The starting design is an 86-residue helical minibinder against an NYN domain-containing protein from Planktothrix.

Target sequence: MKTPTAVYWDVQNGKTSSSKIKHFYQGLIQTSDLLISNAYAYWKQEKKSFEQTLTDIKIDMINVLPGNNAADHRIIEDCNKHILSDQSKSIKTVVLTTGDGGFLPLVQKLKDSKVLVILIWMNNVAEELKNAVDYAYHIDEIDSLIPSFKLNQATPEKLDSPAMIPYTEN

Starting binder: MIDEFLETKFNKLRLFFGANPEIAKKQLADIIKELIKELKKISKKLAKKAEKVLKELENGPATVEILMKAHAKAEKIIEEANKLQQ

Predicted complex (target, then binder):
């Protein structure tokens, strides 16, 4: 069952290749109904190919000015509005793609509201932030995301040809 | 009903079985321990099934295959428990 999920990506704090973020999103949608998927940057300075990749996977590009904490402030504002104020979406999981310790108060508010917090960090990560979230992984660890168990169980019966998917049924 | 936060945490964990199976094994075992506490309030039979899953998990290797199998067994137990509460 897919659960309502919001993704807040601080591109200014943690940038990765379009292939890595696409791979992460392909894994994430297996258990997640992505109701909010935002990437925060000064988009005038980003490559069009990068923006096209984000558009193709339906990531909303939120423009913020370059400079200290512009993305942080906007993410905190949006997350409070979407999750803590607006109960109609009933968001159950928040994914933060930043290592900035300034998000610690937001994480604590989300946990107090029984929202699962997943941290995907890309460069440095504040240890106190890493310890406060429910799951914390470096983006390079996500290269090995696996399909949902239900998809893997169906594979042996669906293979009519010599090309085999390696997962076996239970 | 099984606690919604616990069920969400359980469901999302499988995303990370391939990233670090040894950490994921510990996290899955901890979730199943919490699940057992709730199951004792719902059905002693289902709680015993979950205790068996936990024992098999803790005694086995930290591989993606073993984690997926334990997760599937625990998922069925959660489904059964939620049906009893309807």
């Amino acid at each position: 069952m897919k659960t309502p999920t919001a993704v807040y990506w601080d591109v200014q704090n943690g940038k990765t290749s379009s292939s890595k973020i696409k791979h992460f999103y392909q894994g994430l949608i297996q258990t997640s109904d992505l109701l909010i998927s935002n990437a925060y940057a000064y988009w005038k300075q980003e490559k069009k190919s990068f923006e096209q990749t984000l558009t193709d996977i339906k990531i909303d590009m939120i423009n913020v000015l370059p400079g200290n904490n512009a993305a942080d402030h906007r993410i905190i504002e949006d997350c409070n509005k979407h999750i803590l104020s607006d109960q109609s979406k009933s968001i159950k999981t928040v994914v933060l793609t930043t290592g900035d310790g300034g998000f610690l108060p937001l994480v604590q508010k989300l946990k107090d509201s029984k929202v699962l917090v997943i941290l995907i960090w890309m460069n440095n990560v504040a240890e106190e932030l890493k310890n406060a979230v429910d799951y914390a992984y470096h983006i390079d660890e996500i290269d090995s995301l696996i399909p949902s168990f239900k998809l893997n169980q169906a594979t042996p019966e669906k293979l009519d040809s010599p090309a085999m998917i390696p997962y076996t049924e239970n | 009903m099984i606690d919604e936060f616990l069920e969400t945490k359980f469901n999302k964990l499988r995303l990370f079985f391939g990233a670090n199976p040894e950490i994921a094994k510990k996290q899955l075992a901890d979730i199943i321990k919490e699940l057992i506490k709730e199951l004792k309030k719902i059905s002693k039979k289902l709680a015993k099934k979950a205790e068996k899953v936990l024992k098999e998990l803790e005694n086995g290797p930290a591989t993606v295959e073993i984690l997926m199998k334990a997760h599937a067994k625990a998922e069925k137990i959660i489904e059964e428990a939620n049906k009893l509460q309807q």

All structures and binding effects here come from computation, not measurement.

Binder helix 1 supplies most of the interface. Its F5, T8, K9 and L13 lie along a patch built around target strand residues L116 and Y135, while F16 settles among the target's I118, Y135, Y137, I142 and L145. Binder K12 hydrogen-bonds to target T3, T5 and S32, and binder E4 forms a salt bridge with target K92.

## Step 1: positions 13 and 14

L13→N + R14→E sharply reduces predicted binding. Binder L13 originally rests against target Y135, while R14 only grazes the target's Q30, T31 and I146. The variant cannot be placed reliably, so lost hydrophobic cover on Y135 is only a possible cause.

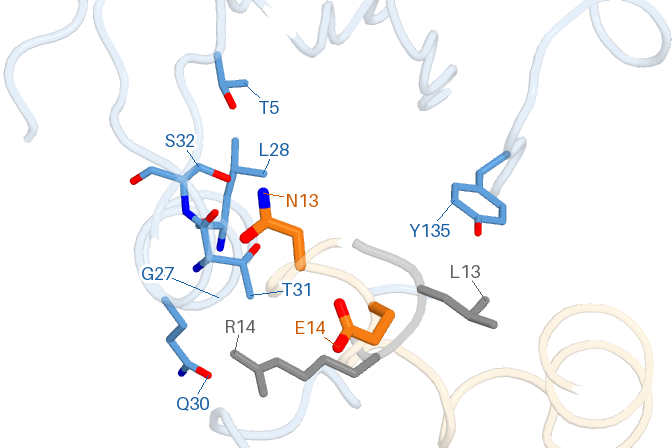
L13→N + R14→E overlaid on the earlier pose, with old side chains gray, new ones orange and target residues, including T31 and Y135, blue. In every panel, a dashed line is a polar contact in that particular model; only those that persist from model to model count as bonds in the text.

## Step 2: positions 14 and 72

R14→M + A72→E gives a much poorer predicted binder, with no trustworthy binding arrangement. Binder R14 is peripheral and A72, in helix 4, has no consistent target contact, so the contacts do not explain the loss.

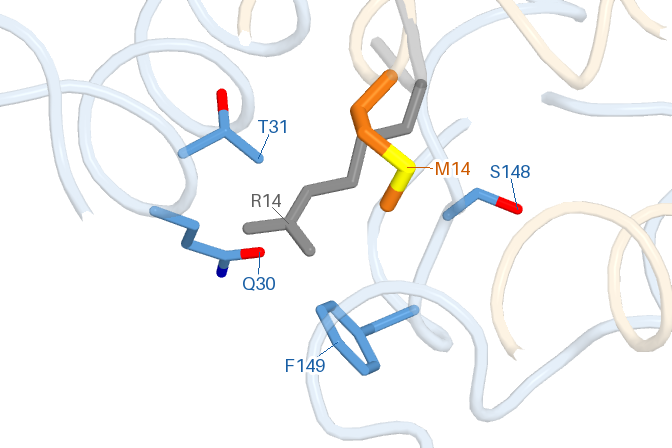
R14→M beside target Q30, T31, S148 and F149.

## Step 3: positions 5 and 16

F5→R + F16→S is predicted to weaken binding greatly, and no dependable pose emerges. The binder loses one ring from target K114, V115 and L116 and another from the hydrophobic cluster around target I118. Polar replacements probably suit these surfaces poorly, though the two effects cannot be separated.

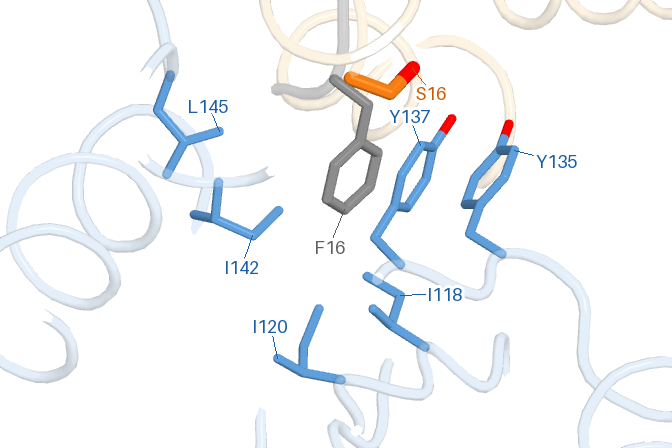
F16→S overlaid on the earlier pose, among target I118, Y135, Y137 and I142.

## Step 4: positions 5 and 8

F5→Y + T8→A improves predicted binding and replaces the start as the working design. Binder Y5 keeps the ring's contacts and adds a hydrogen bond to target D134, while the smaller A8 only brushes target L116. The pose shifts, bringing binder L15 against target T31. The hydrogen bond is a plausible contributor, but neither change is tested alone.

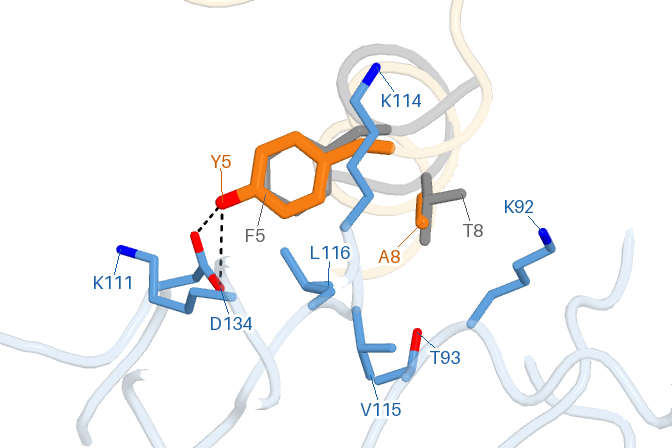
F5→Y + T8→A near target K114, V115, L116 and D134.

## Step 5: positions 15 and 64

With L15→T + V64→I, predicted binding is greatly reduced. Binder T15 retains target T31 but trades G27 and L28 for L145, and position 64 in helix 4 loses target I146. The binder moves, shedding hydrogen bonds from its N11 and K12, which suggests a disturbance along helix 1.

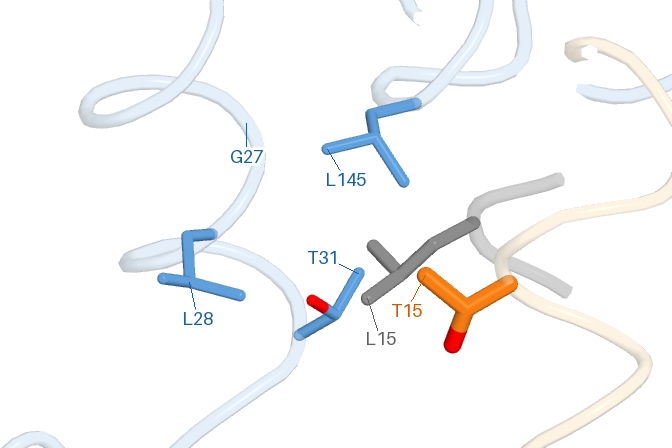
L15→T with target G27, L28, T31 and L145.

## Step 6: positions 11 and 12

N11→Q + K12→M is predicted to strengthen binding, and both changes are kept. Binder M12 gives up lysine's hydrogen bonds but nestles against target T3, S32, T93, L116 and I118. Binder Q11 only skims the target's N-terminus, where N11 made a backbone hydrogen bond. Methionine may fit this partly hydrophobic site without the cost of burying a charge.

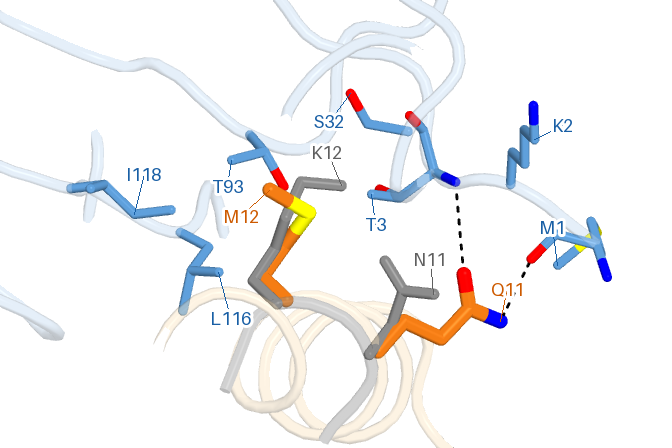
N11→Q + K12→M near target M1, T3, S32, T93 and I118.

## Step 7: positions 7 and 15

E7→R + L15→F yields a poorer predicted binder than the working design. Binder position 7 hardly reaches target M1 with either charge. F15 keeps target G27 and adds L145, but binder M12 loses target T3, S32 and T93, perhaps because the bulkier ring unseats it.

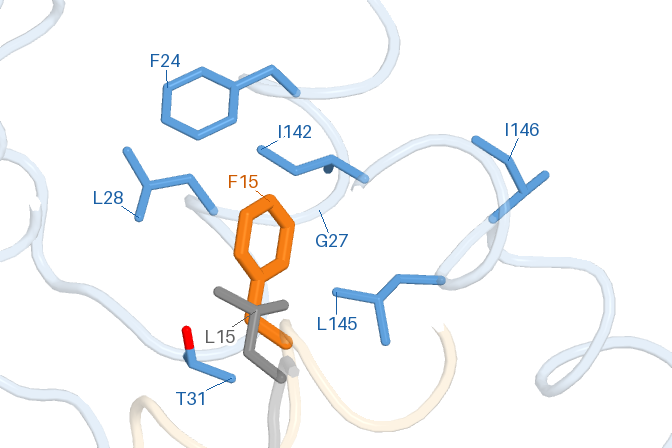
L15→F among target G27, L28, T31 and L145.

## Step 8: positions 9 and 12

K9→L + M12→N is predicted to diminish binding. Binder L9 preserves lysine's contacts with target L116 and Y135, including the backbone hydrogen bond. The shorter N12 hydrogen-bonds to target T93 but no longer reaches T3 or S32, and binder Q27 leaves target Y135. The new bond may not repay the lost packing.

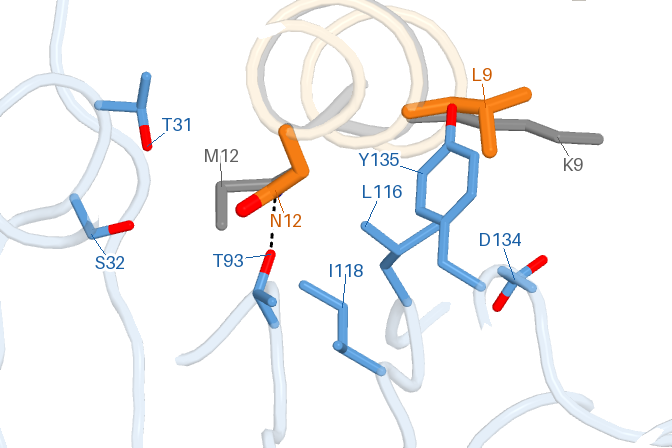
K9→L + M12→N with target S32, T93, L116 and Y135.

## Step 9: positions 13 and 14

Predicted binding falls steeply with L13→F + R14→N. Binder F13 still meets target Y135, and N14 engages target T31 more closely than arginine did. Binder K9 loses its packing against Y135, possibly through crowding by the new ring, but these modest differences hardly explain so large a drop.

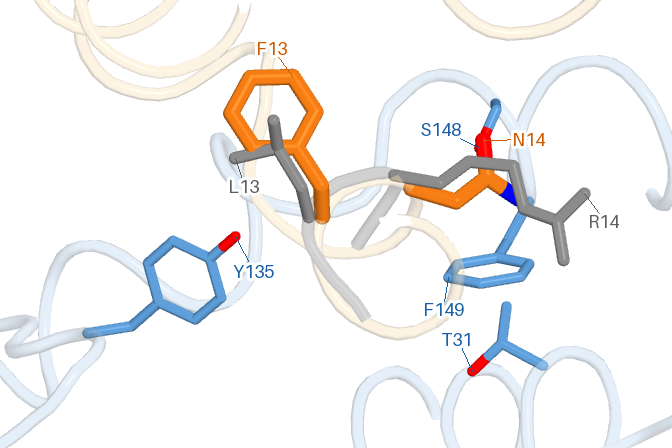
L13→F + R14→N beside target T31 and Y135.

## Step 10: positions 9 and 12

K9→L + M12→L makes a far poorer predicted binder. Both original binder residues touch target L116, but the variant's placement is too uncertain to read new contacts. It differs from the step 8 variant only at position 12 and fares worse, suggesting that hydrophobicity is not enough there: branched leucine may not fit where flexible methionine does.

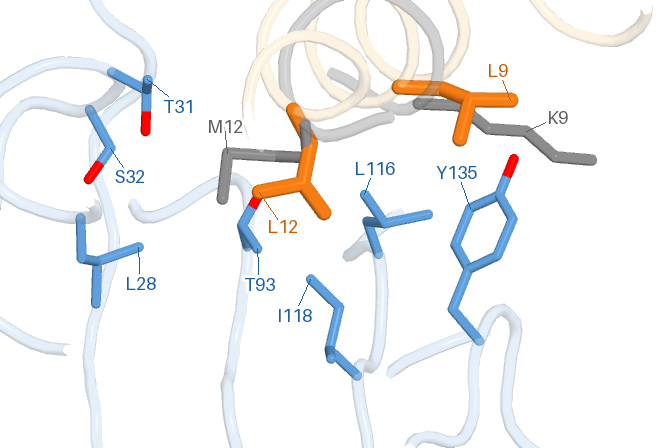
K9→L + M12→L near target T93, L116, I118 and Y135.

## Step 11: positions 19 and 27

A19→D + Q27→N strongly reduces predicted binding. Binder D19 keeps alanine's contacts with target Y137 and L145 but brings a negative charge close to target E141. In helix 2, the shorter N27 loses target Y135. Repulsion and lost reach could both contribute.

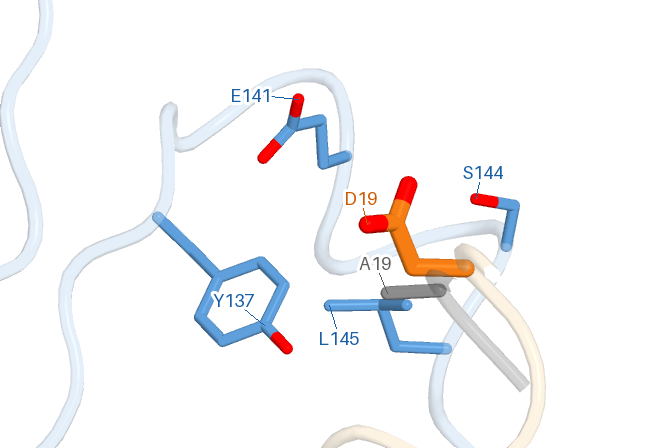
A19→D beside target Y137, E141 and L145.

## Step 12: positions 5 and 17

Y5→M + F17→Y is predicted to weaken binding severely, leaving no credible pose. Methionine lacks the ring that lay against target L116 and the hydroxyl available to target D134. Binder F17 had only a glancing contact with target L145, so position 5 is the likelier cause, though unproven.

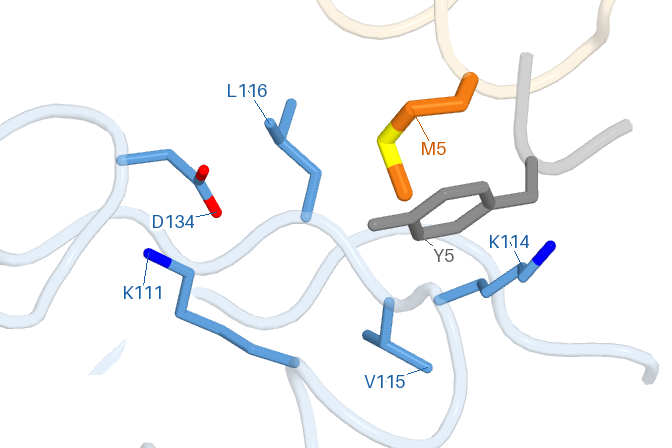
Y5→M with target K114, V115, L116 and D134.

## Step 13: positions 1 and 14

M1→S + R14→V is predicted to boost binding, and the pair joins the working design. Binder position 1 has no lasting target contact either way. V14 sits against target T31, which arginine only brushed, while binder A8 gains target T3 and binder L15 regains T31. Compact valine may let the helix settle closer. In this design, binder Q11 also hydrogen-bonds to the backbone of target M1 and T3.

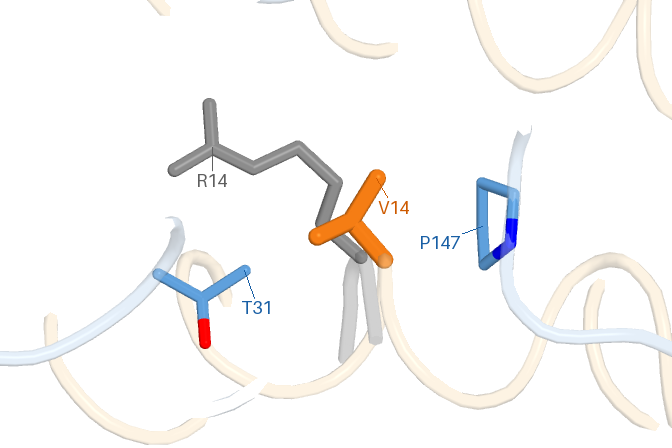
R14→V near target T31 and P147.

## Step 14: positions 16 and 18

F16→W + G18→A leaves predicted binding much reduced. Binder W16 hydrogen-bonds to target Y137 but loses phenylalanine's contacts with I118, I120, Y135 and I142. Binder A18 picks up target S144, the pose shifts, and Q11's bonds to the target backbone disappear. Tryptophan is probably too large for this pocket.

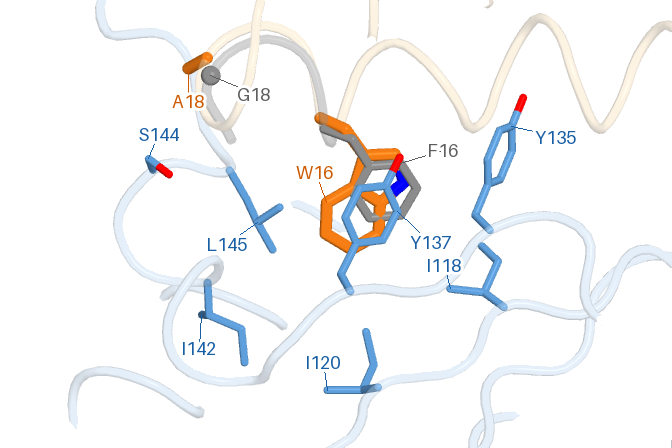
F16→W + G18→A among target I118, I120, Y137 and S144.

## Step 15: positions 13 and 23

L13→D + I23→L produces a much poorer predicted binder. Binder D13 stays on target Y135 and adds a hydrogen bond, while position 23 in helix 2 loses a faint contact with target Y137. The binder shifts, and its A8, Q11 and M12 lose contacts with target T3. Burying a carboxylate beside the ring may cost more than the bond returns.

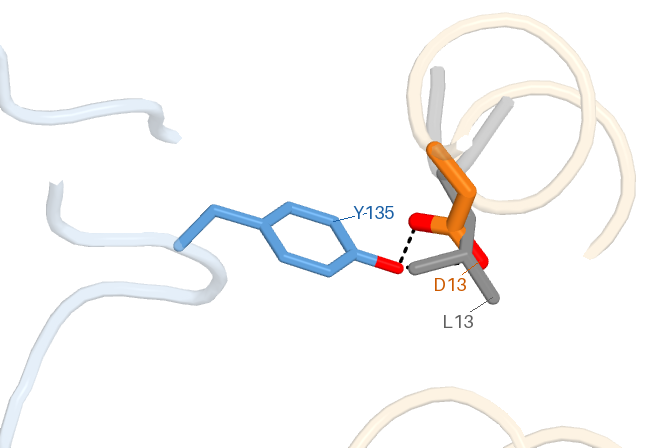
L13→D beside target Y135.

## Step 16: positions 8 and 11

A8→E + Q11→A is predicted to diminish binding greatly. Binder E8 hydrogen-bonds to target T3 and meets K92 but leaves L116, while A11 cannot replace glutamine's bonds to the target backbone. The pose moves, separating binder M12 from target S32 and binder V14 from target T31. Added bulk and lost anchoring are both plausible causes.

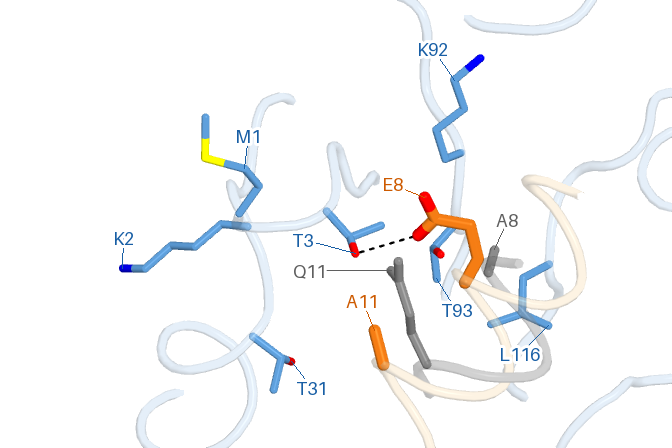
A8→E + Q11→A near target M1, T3, K92 and L116.

## The resulting design

The best design comes from step 13 and carries M1→S + F5→Y + T8→A + N11→Q + K12→M + R14→V. It is a far better predicted binder than the start, with a confidently modelled interface.

Final binder: SIDEYLEAKFQMLVLFFGANPEIAKKQLADIIKELIKELKKISKKLAKKAEKVLKELENGPATVEILMKAHAKAEKIIEEANKLQQ

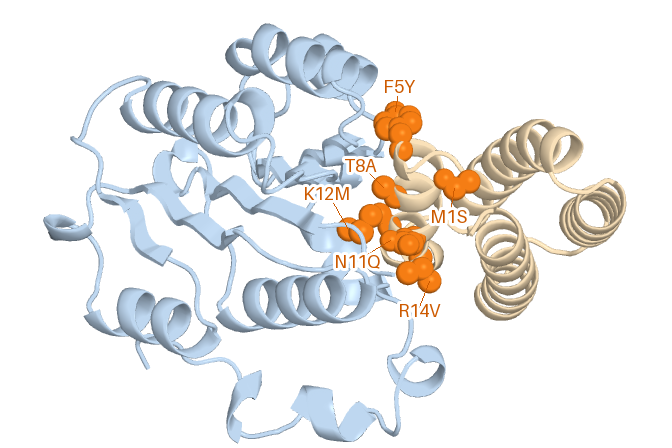
The whole final complex, with the target pale blue, the binder pale orange and side chains that differ from the start as orange spheres.

## What this target wants

The predictions favor a helix presenting a closely fitted, mostly nonpolar face to target L116, I118, Y135 and Y137. Because changes came in pairs, individual preferences remain inferences.

The main binder anchors are tyrosine at 5, which both packs and bonds to target D134, flexible methionine at 12, and phenylalanine in the hydrophobic pocket at 16. Around them, the models prefer small alanines at 8 and 19, aliphatic side chains at 13 through 15, and glutamines at 11 and 27 long enough to reach the target's N-terminal backbone and tyrosines, respectively. Binder E4 and K9 keep their contacts with target K92 and Y135.

The predictions argue against acidic residues at binder positions 8, 13 and 19, larger rings at 13, 15 and 16, leucine or asparagine at 12, and new hydrogen bonds that come at the expense of existing packing.